The starting design was a 121-residue nanobody directed at a MaoC-like domain-containing protein from Dietzia. Residues are numbered sequentially along each chain, not by an antibody scheme.

Target: MSSTQCSEFAERTIELSRQDLLDYARAAGDHNPIHLDDEAARALGLDGVIAHGMLTWARVLAEVADWAGGSHKIVRSEVRFANPVPVPMDGVATIVLSARVKDPDPETGYTTVMLTAKNDGAKIYGKAAVTVKP

Starting nanobody: EVQLVESGGGLVQAGGFLRLSCELRGSLDGGYINAWFRQAPGKEREFVAGMYRHTTYAEFVKGRFTISRDNAKSTVYLQMSSLKPEDTAIYFCARISLFEGSSYWDLVKYWGRGTQVTVSS

The two are predicted to dock like this:
Amino acid sequence: MSSTQCSEFAERTIELSRQDLLDYARAAGDHNPIHLDDEAARALGLDGVIAHGMLTWARVLAEVADWAGGSHKIVRSEVRFANPVPVPMDGVATIVLSARVKDPDPETGYTTVMLTAKNDGAKIYGKAAVTVKP
Amino acid sequence: EVQLVESGGGLVQAGGFLRLSCELRGSLDGGYINAWFRQAPGKEREFVAGMYRHTTYAEFVKGRFTISRDNAKSTVYLQMSSLKPEDTAIYFCARISLFEGSSYWDLVKYWGRGTQVTVSS
């Protein structure tokens, strides 16, 4: 426990495909055409389909859960969406995830992870933080 | 609270030039597209140009219009050239939230009041 609280968060790569967007739309019930239809997205000034913000965050939380030892370890999370993640028709969008792991709170033992996620060099979140228990 | 104030519309001869301005009052957080739409009489409002990471343009205006932004003045511009009578419309600036809407058109969170552009032959 204490010896692992200084564990680094190794940089991770998250990939999202158009099929991932379709699967998420079905699972979450979010069928907004900006996530499914290039022409609909273009009619609002995008180059094409973008990922659901909540899908990107769910994938980030999965990476934090894996690092922490299970999803039950997550006690709190916070995110502010900032930039879209375009997803190409063929291939994947790539999100590079890194983190700064803060020292554990001496009273609770909880550790807060300050996350940075980038797509094509641009941060996709403003503030992104996850707090985990030991 | 975001407010959008358009200016620069007017009457111009075909082939002429105009520059529209949209002053953005309030937060300029990321996750919003700054955009121009237009609406001709009896037609639906349609996308003209937008700006987020880069610029995007409707096909009918590519090569003739340029969107730009002055961050110090919190102003978005639409430079219009080679104007045609078909460009006659009310032009609206807008902010599109990519993350705060449940349906397609709910994503356009803010509309300006519009500025009239009339192109005579």
């Amino acid at each position: 426990m204490s010896s692992t609280q200084c564990s680094e968060f190794a940089e991770r790569t998250i990939e999202l495909s158009r099929q991932d967007l379709l699967d998420y739309a079905r699972a979450a019930g979010d069928h907004n055409p900006i996530h499914l239809d290039d022409e609909a997205a273009r009619a609002l000034g995008l180059d094409g389909v973008i990922a659901h913000g909540m899908l990107t965050w769910a994938r980030v939380l999965a990476e934090v859960a894996d690092w922490a030892g299970g999803s039950h370890k997550i006690v709190r999370s916070e995110v502010r969406f900032a930039n879209p993640v375009p997803v190409p028709m063929d291939g994947v969008a790539t999100i590079v995830l890194s983190a700064r792991v803060k020292d554990p709170d001496p009273e609770t033992g909880y550790t807060t992870v300050m996350l940075t996620a980038k797509n094509d060099g641009a941060k996709i979140y403003g503030k992104a933080a996850v707090t985990v228990k030991p | 609270e975001v407010q959008l104030v358009e200016s620069g519309g007017g009457l111009v001869q075909a082939g002429g030039f105009l520059r529209l301005s949209c002053e953005l009052r309030g937060s300029l957080d990321g996750g919003y597209i700054n955009a121009w739409f237009r609406q001709a009489p009896g037609k639906e409002r349609e996308f003209v140009a937008g700006m987020y990471r880069h610029t995007t343009y409707a096909e009918f205006v590519k090569g003739r219009f340029t969107i730009s932004r002055d961050n110090a003045k919190s102003t978005v511009y639409l430079q219009m050239s080679s104007l045609k009578p078909e460009d006659t419309a009310i032009y609206f600036c807008a902010r599109i939230s990519l993350f705060e809407g449940s349906s397609y058109w709910d994503l356009v969170k803010y509309w300006g009041r519009g500025t009239q552009v009339t192109v005579s032959s």

The nanobody sat mainly across two stretches of the target, A43 to I50 and F81 to P84. In CDR3, L98 lay against target L46, I50 and P84, while F99 covered target G53 and F81 to P84. Binder I96, Y104, W105 and L107 gathered around target L44. CDR2 supplied hydrogen bonds to target G45, D47 and P84, and framework F47 leaned on target A43 to G45.

All structures and outcomes here were computed, with predictions rather than experiments settling each comparison. Every mutant was made from the incumbent, the best nanobody up to that point.

### Mutant 1: Y104L

With Y104L in place, the binder was predicted to underperform the starting design, which stayed the incumbent. The CDR3 tyrosine had touched target P33, I34, A40 and L44 and hydrogen-bonded to the A40 backbone. Leucine, shorter and without a hydroxyl, found no lasting contact. The pose shifted, giving binder D29 a salt bridge to target R80 but costing binder F47 and T56 some of their contacts. The losses presumably outweighed the gains.

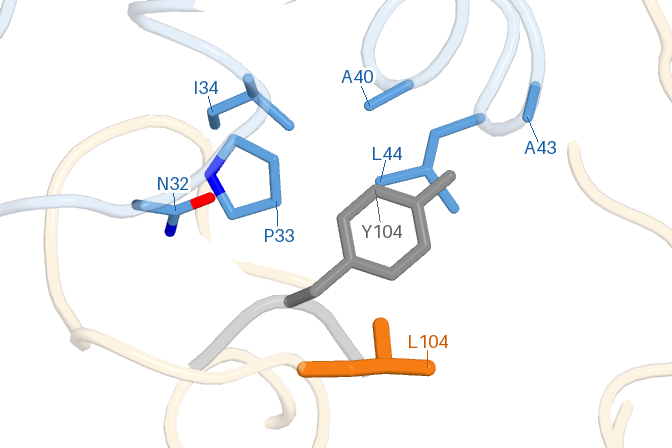
Y104L near target P33, I34, A40 and L44, with the old side chain gray, the new one orange and target residues blue. The close-ups each come from a single predicted structure, whose polar contacts are dashed; a bond that most other predictions lack is treated as absent in the text.

### Mutant 2: G31V+T56V

Given G31V+T56V, the mutant was expected to fall short of the incumbent in binding. G31 in CDR1 had only grazed target A82, while T56 in CDR2 had hydrogen-bonded to the backbone of target G45. Valine lacks threonine's hydroxyl, but the mutant could not be placed reliably, so the cause stayed unclear.

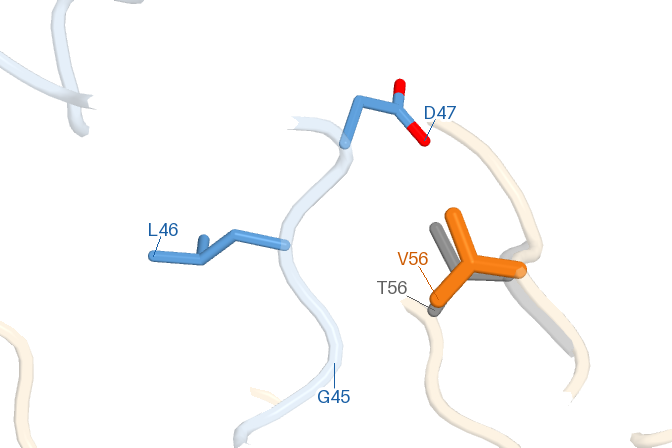
T56V, laid onto the earlier design's pose, beside target G45, L46 and D47.

### Mutant 3: Y104L+L107M

Introducing Y104L+L107M greatly increased predicted affinity, and this mutant became the incumbent. L104 gave up the tyrosine's contacts and merely brushed target L44. Nearby in CDR3, L107 had touched target I34 and L44, whereas M107 rested on I34 alone.

The pose shifted again. Binder D29 formed a salt bridge with target R80, binder R53 made a backbone hydrogen bond with target G45, and binder I33 moved from target L46 to L44. Since Y104L alone had lost, L107M made the difference in this background, perhaps because flexible methionine suited the shifted pose. The same new contacts had appeared in mutant 1, however, so they could not explain the gain by themselves.

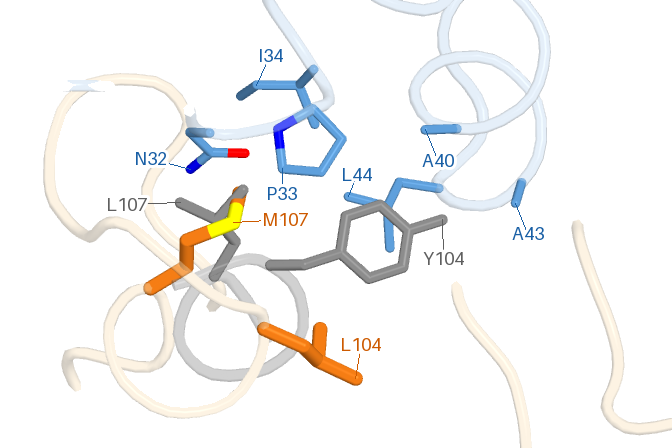
Y104L+L107M among target P33, I34, A40 and L44.

### Mutant 4: G31V+H54R

Against the target, the G31V+H54R form was predicted to perform worse than the incumbent. Binder G31 had by now formed a backbone hydrogen bond with target A82, which valine replaced with simple contact. In CDR2, H54 had hydrogen-bonded to target G45 and D47, but arginine reached for the backbone of target R42 and L46 instead. Neighbouring binder R53 also lost its bond to G45 and its salt bridge to D47. Either disturbed loop could have been responsible.

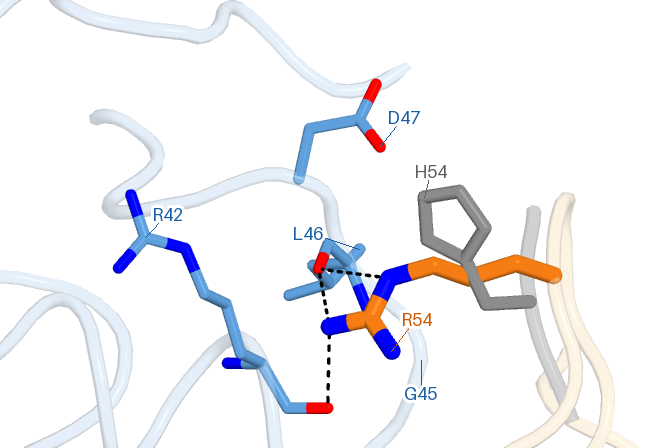
H54R with target R42, G45, L46 and D47.

### Mutant 5: S102T

With S102T in place, the binder appeared to match the incumbent in predicted binding, and the mutation was not kept. This CDR3 serine had skimmed target N32 and P33, and threonine added only a faint touch on target D30. At the rim of the interface, an extra methyl group probably mattered little.

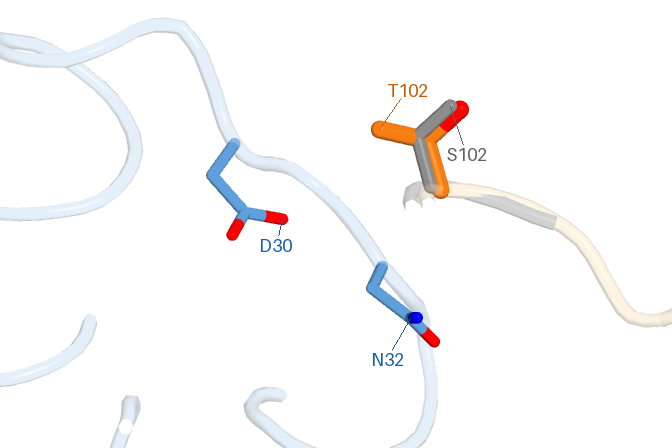
S102T next to target D30 and N32.

### Mutant 6: D29H+H54I+L98G

Given D29H+H54I+L98G, the mutant was expected to bind far more weakly than the incumbent. Histidine at 29 lost the salt bridge to target R80. Isoleucine at 54 kept the backbone bond to target G45 but had no polar group to offer target D47. Glycine at 98 removed the side chain that had spanned target L46, I50 and P84. Each loss was plausibly costly, but their shares could not be separated.

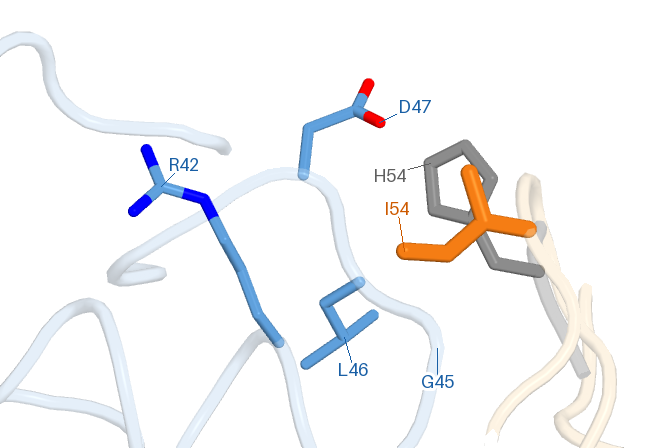
H54I alongside target G45, L46 and D47.

### Mutant 7: F99S+L104W

Introducing F99S+L104W sharply decreased predicted affinity. Binder F99 had lain along target F81 to P84, while L104 had hardly reached target L44. No dependable pose emerged for the mutant, so there were no new contacts to inspect. Removing one aromatic ring from CDR3, adding a bulkier one elsewhere, or both might have upset the fit.

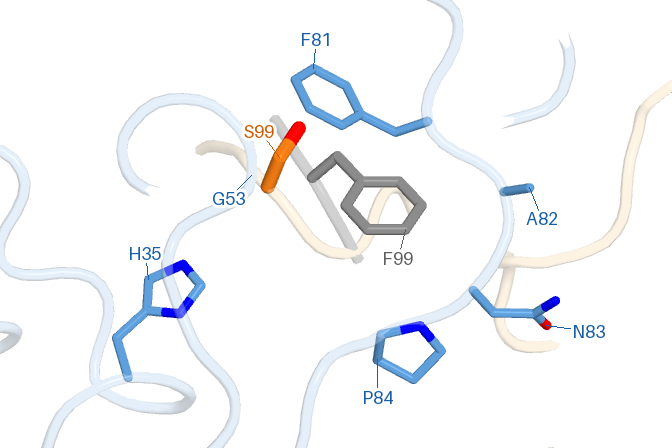
F99S with target G53 and F81 to P84.

### Mutant 8: R53L+M107W

Against the target, the R53L+M107W form performed far worse than the incumbent in the prediction. Leucine at 53 retained the backbone bond to target G45 but lost the salt bridge to target D47. Tryptophan at 107 left target I34 for N32, P33 and L44, and binder G101 lost its backbone hydrogen bond to N32. The large ring may have displaced that part of CDR3, though it was never tested alone.

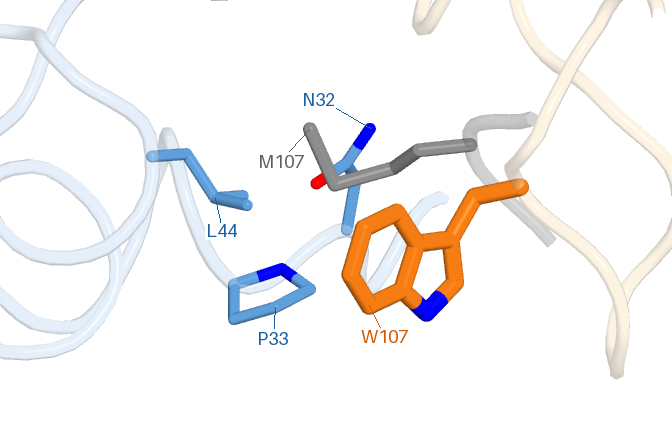
M107W near target N32, P33 and L44, with the old binder laid onto the new pose.

### Mutant 9: G31V+L104Y+M107G

With G31V+L104Y+M107G in place, the binder was predicted to underperform the incumbent. The restored tyrosine regained target P33 and L44, but glycine at 107 had no side chain to lay against target I34. V31 again touched target A82 without the backbone bond, and binder D29 lost its salt bridge to target R80. The tyrosine's contacts apparently could not cover these losses.

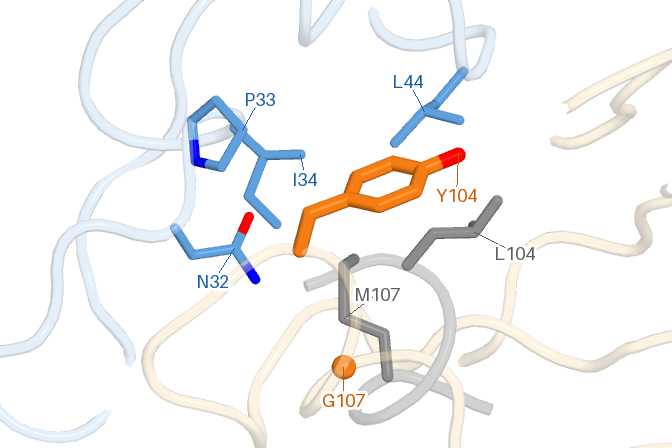
L104Y+M107G among target N32, P33, I34 and L44.

### Mutant 10: F99Q

Given F99Q, the mutant was expected to equal the incumbent in binding, so F99 stayed. Where the ring had covered target F81 to P84, glutamine still touched F81 and P84 and hydrogen-bonded to the target backbone at G53, A82, N83 and I124. Binder G31 meanwhile lost its bond to A82. Burying an amide means stripping water from it, so the new bonds may only have repaid that cost and the lost contacts.

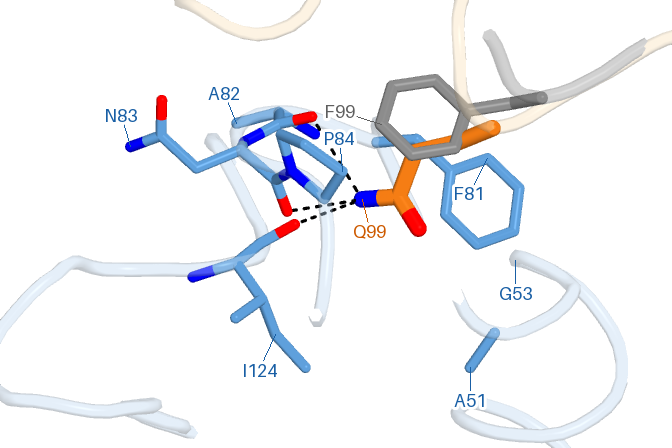
F99Q with target G53, F81 to P84 and I124.

### Mutant 11: R53S+T56V+S102T

Introducing R53S+T56V+S102T increased predicted affinity, and all three mutations were carried forward. Serine at 53 kept the backbone bond to target G45 and replaced the salt bridge to target D47 with a hydrogen bond. Binder H54 lost its own bond to D47 and touched target L46. Valine at 56 traded threonine's hydrogen bond to the target A43 backbone for broader contact across A43, L44 and G45, a largely nonpolar patch suited to it.

T102 remained peripheral and had been neutral alone, so the gain probably came from one or both CDR2 mutations.

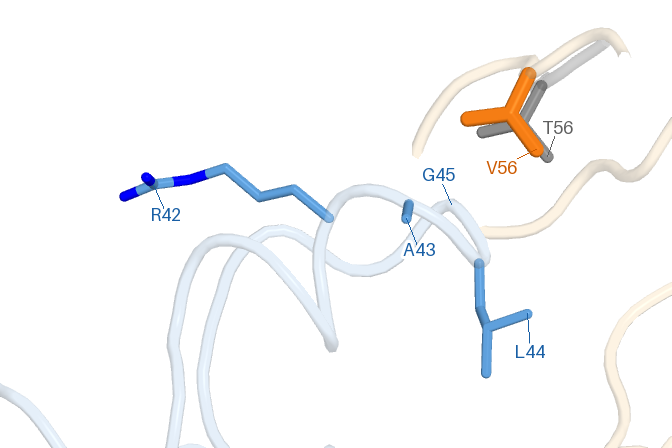
T56V against target R42, A43, L44 and G45.

### Mutant 12: I33V

Against the target, the I33V form was predicted to perform better than the incumbent, and it took over. This CDR1 position touched target L44 both before and after losing a methyl group. The visible change was at binder H54, which left target L46 and recovered its hydrogen bond to target D47. The smaller side chain may have let the loops settle more comfortably, but its own contacts did not explain the gain.

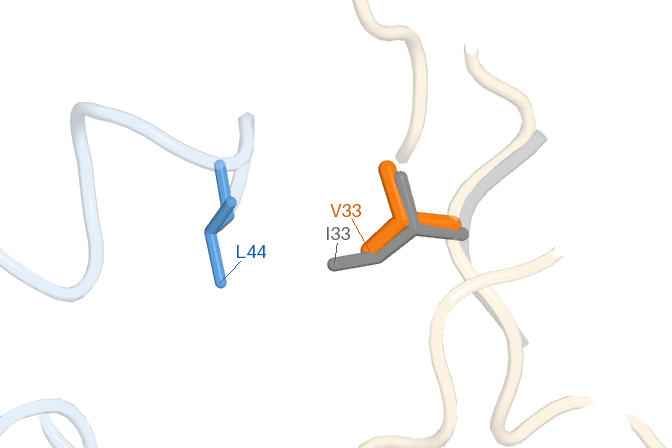
I33V beside target L44.

### Mutant 13: V33W+H54K+L98I

With V33W+H54K+L98I in place, the binder was predicted to trail the incumbent by a wide margin. Tryptophan at 33 met target L46 instead of L44. Lysine at 54 made a salt bridge with target D47 but lost the backbone bond to target G45. Isoleucine at 98 held target I50 and P84 but not L46. CDR1 also lost contacts with target R80 and A82, suggesting a broad misfit that the new charge pair could not offset.

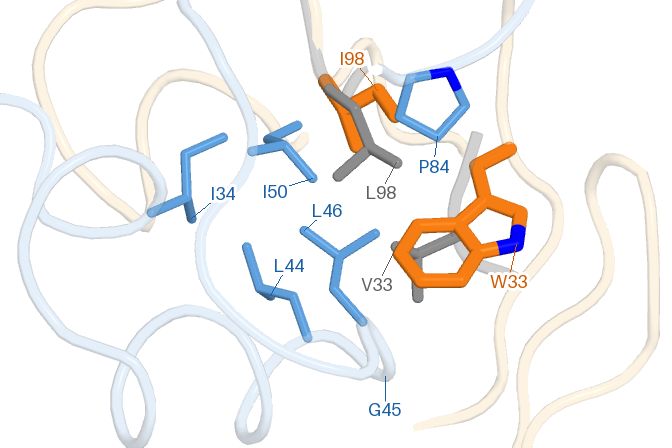
V33W+L98I among target L44, L46, I50 and P84.

### Mutant 14: G101K

Given G101K, the mutant was expected to bind less well than the incumbent. The CDR3 glycine had hydrogen-bonded through its backbone to target N32. Lysine lost that bond and lay against target D30 without forming a salt bridge. Glycine permits backbone shapes that other residues resist, and the loop may have needed one to reach N32.

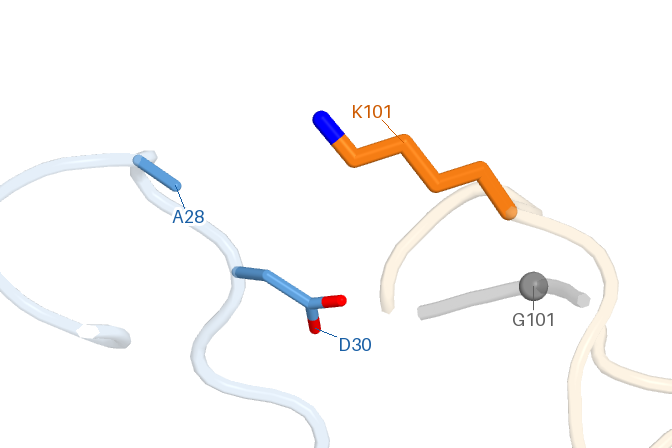
G101K near target A28 and D30.

### Mutant 15: S53I+F99L

Introducing S53I+F99L decreased predicted affinity. Isoleucine at 53 kept the backbone bond to target G45 but put a nonpolar group against charged target D47. Leucine at 99 touched the same target residues as phenylalanine, F81 to P84. Elsewhere, binder V33, H54 and L98 lost packing with target L44, D47 and I50, respectively. The interface seemed looser, though neither mutation could be singled out.

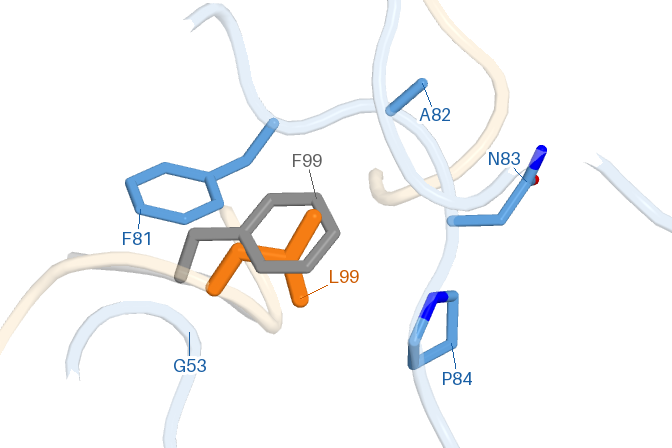
F99L with target G53 and F81 to P84.

### Mutant 16: L98A

Against the target, the L98A form was predicted to perform far worse than the incumbent. Leucine had nestled among target L46, I50 and P84, whereas alanine only skimmed target I34, H35, I50 and P84. New contacts from binder S53 and V56 did not compensate. As a single mutation, this was good evidence that the hydrophobic patch needed a side chain large enough to fill it.

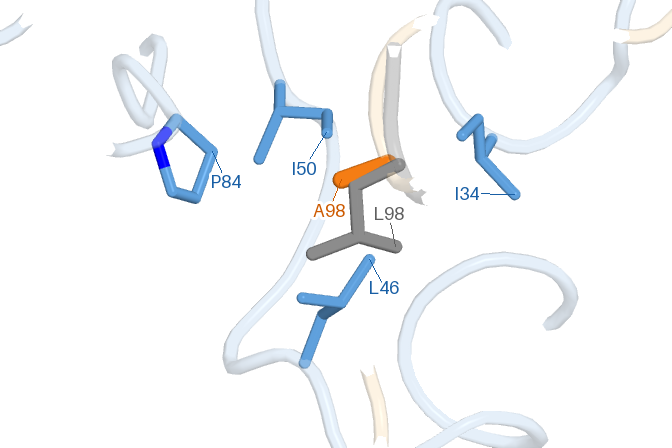
L98A among target I34, L46, I50 and P84.

### The final design

The best design was mutant 12, carrying I33V+R53S+T56V+S102T+Y104L+L107M. It was predicted to bind far better than the starting nanobody, with a confidently modelled interface.

Final nanobody: EVQLVESGGGLVQAGGFLRLSCELRGSLDGGYVNAWFRQAPGKEREFVAGMYSHTVYAEFVKGRFTISRDNAKSTVYLQMSSLKPEDTAIYFCARISLFEGTSLWDMVKYWGRGTQVTVSS

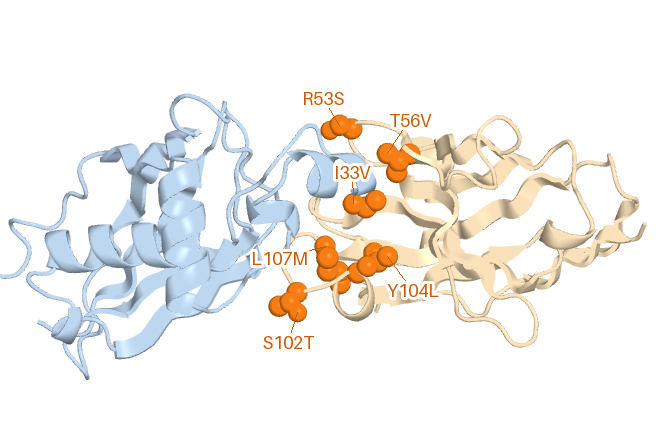
The final complex, with the target pale blue, the binder pale orange and side chains that differ from the start as orange spheres.

### What this target wants

The predictions favored a hydrophobic centre in CDR3, above all leucine at binder 98 against target L46, I50 and P84. Binder 99 could meet target F81 to P84 with either phenylalanine or a hydrogen-bonding glutamine. Methionine at 107 suited target I34, and leucine at 104 was favored only alongside it. Near target L44, valine beat isoleucine at binder 33, and valine at 56 belonged to a winning combination.

Around that centre, the favored design relied on backbone hydrogen bonds: binder G30 and G31 to target A82, binder S53 and H54 to target G45, and binder G101 to target N32. Binder D29 supplied a negative charge for target R80, and H54 a polar partner for target D47.

The predictions argued most directly against shrinking L98 or putting lysine at 101. Valine at 31, tryptophan at 33, 104 or 107, nonpolar residues at 53 and replacements for H54 appeared only in losing combinations, so they looked worth avoiding, although none was tested alone.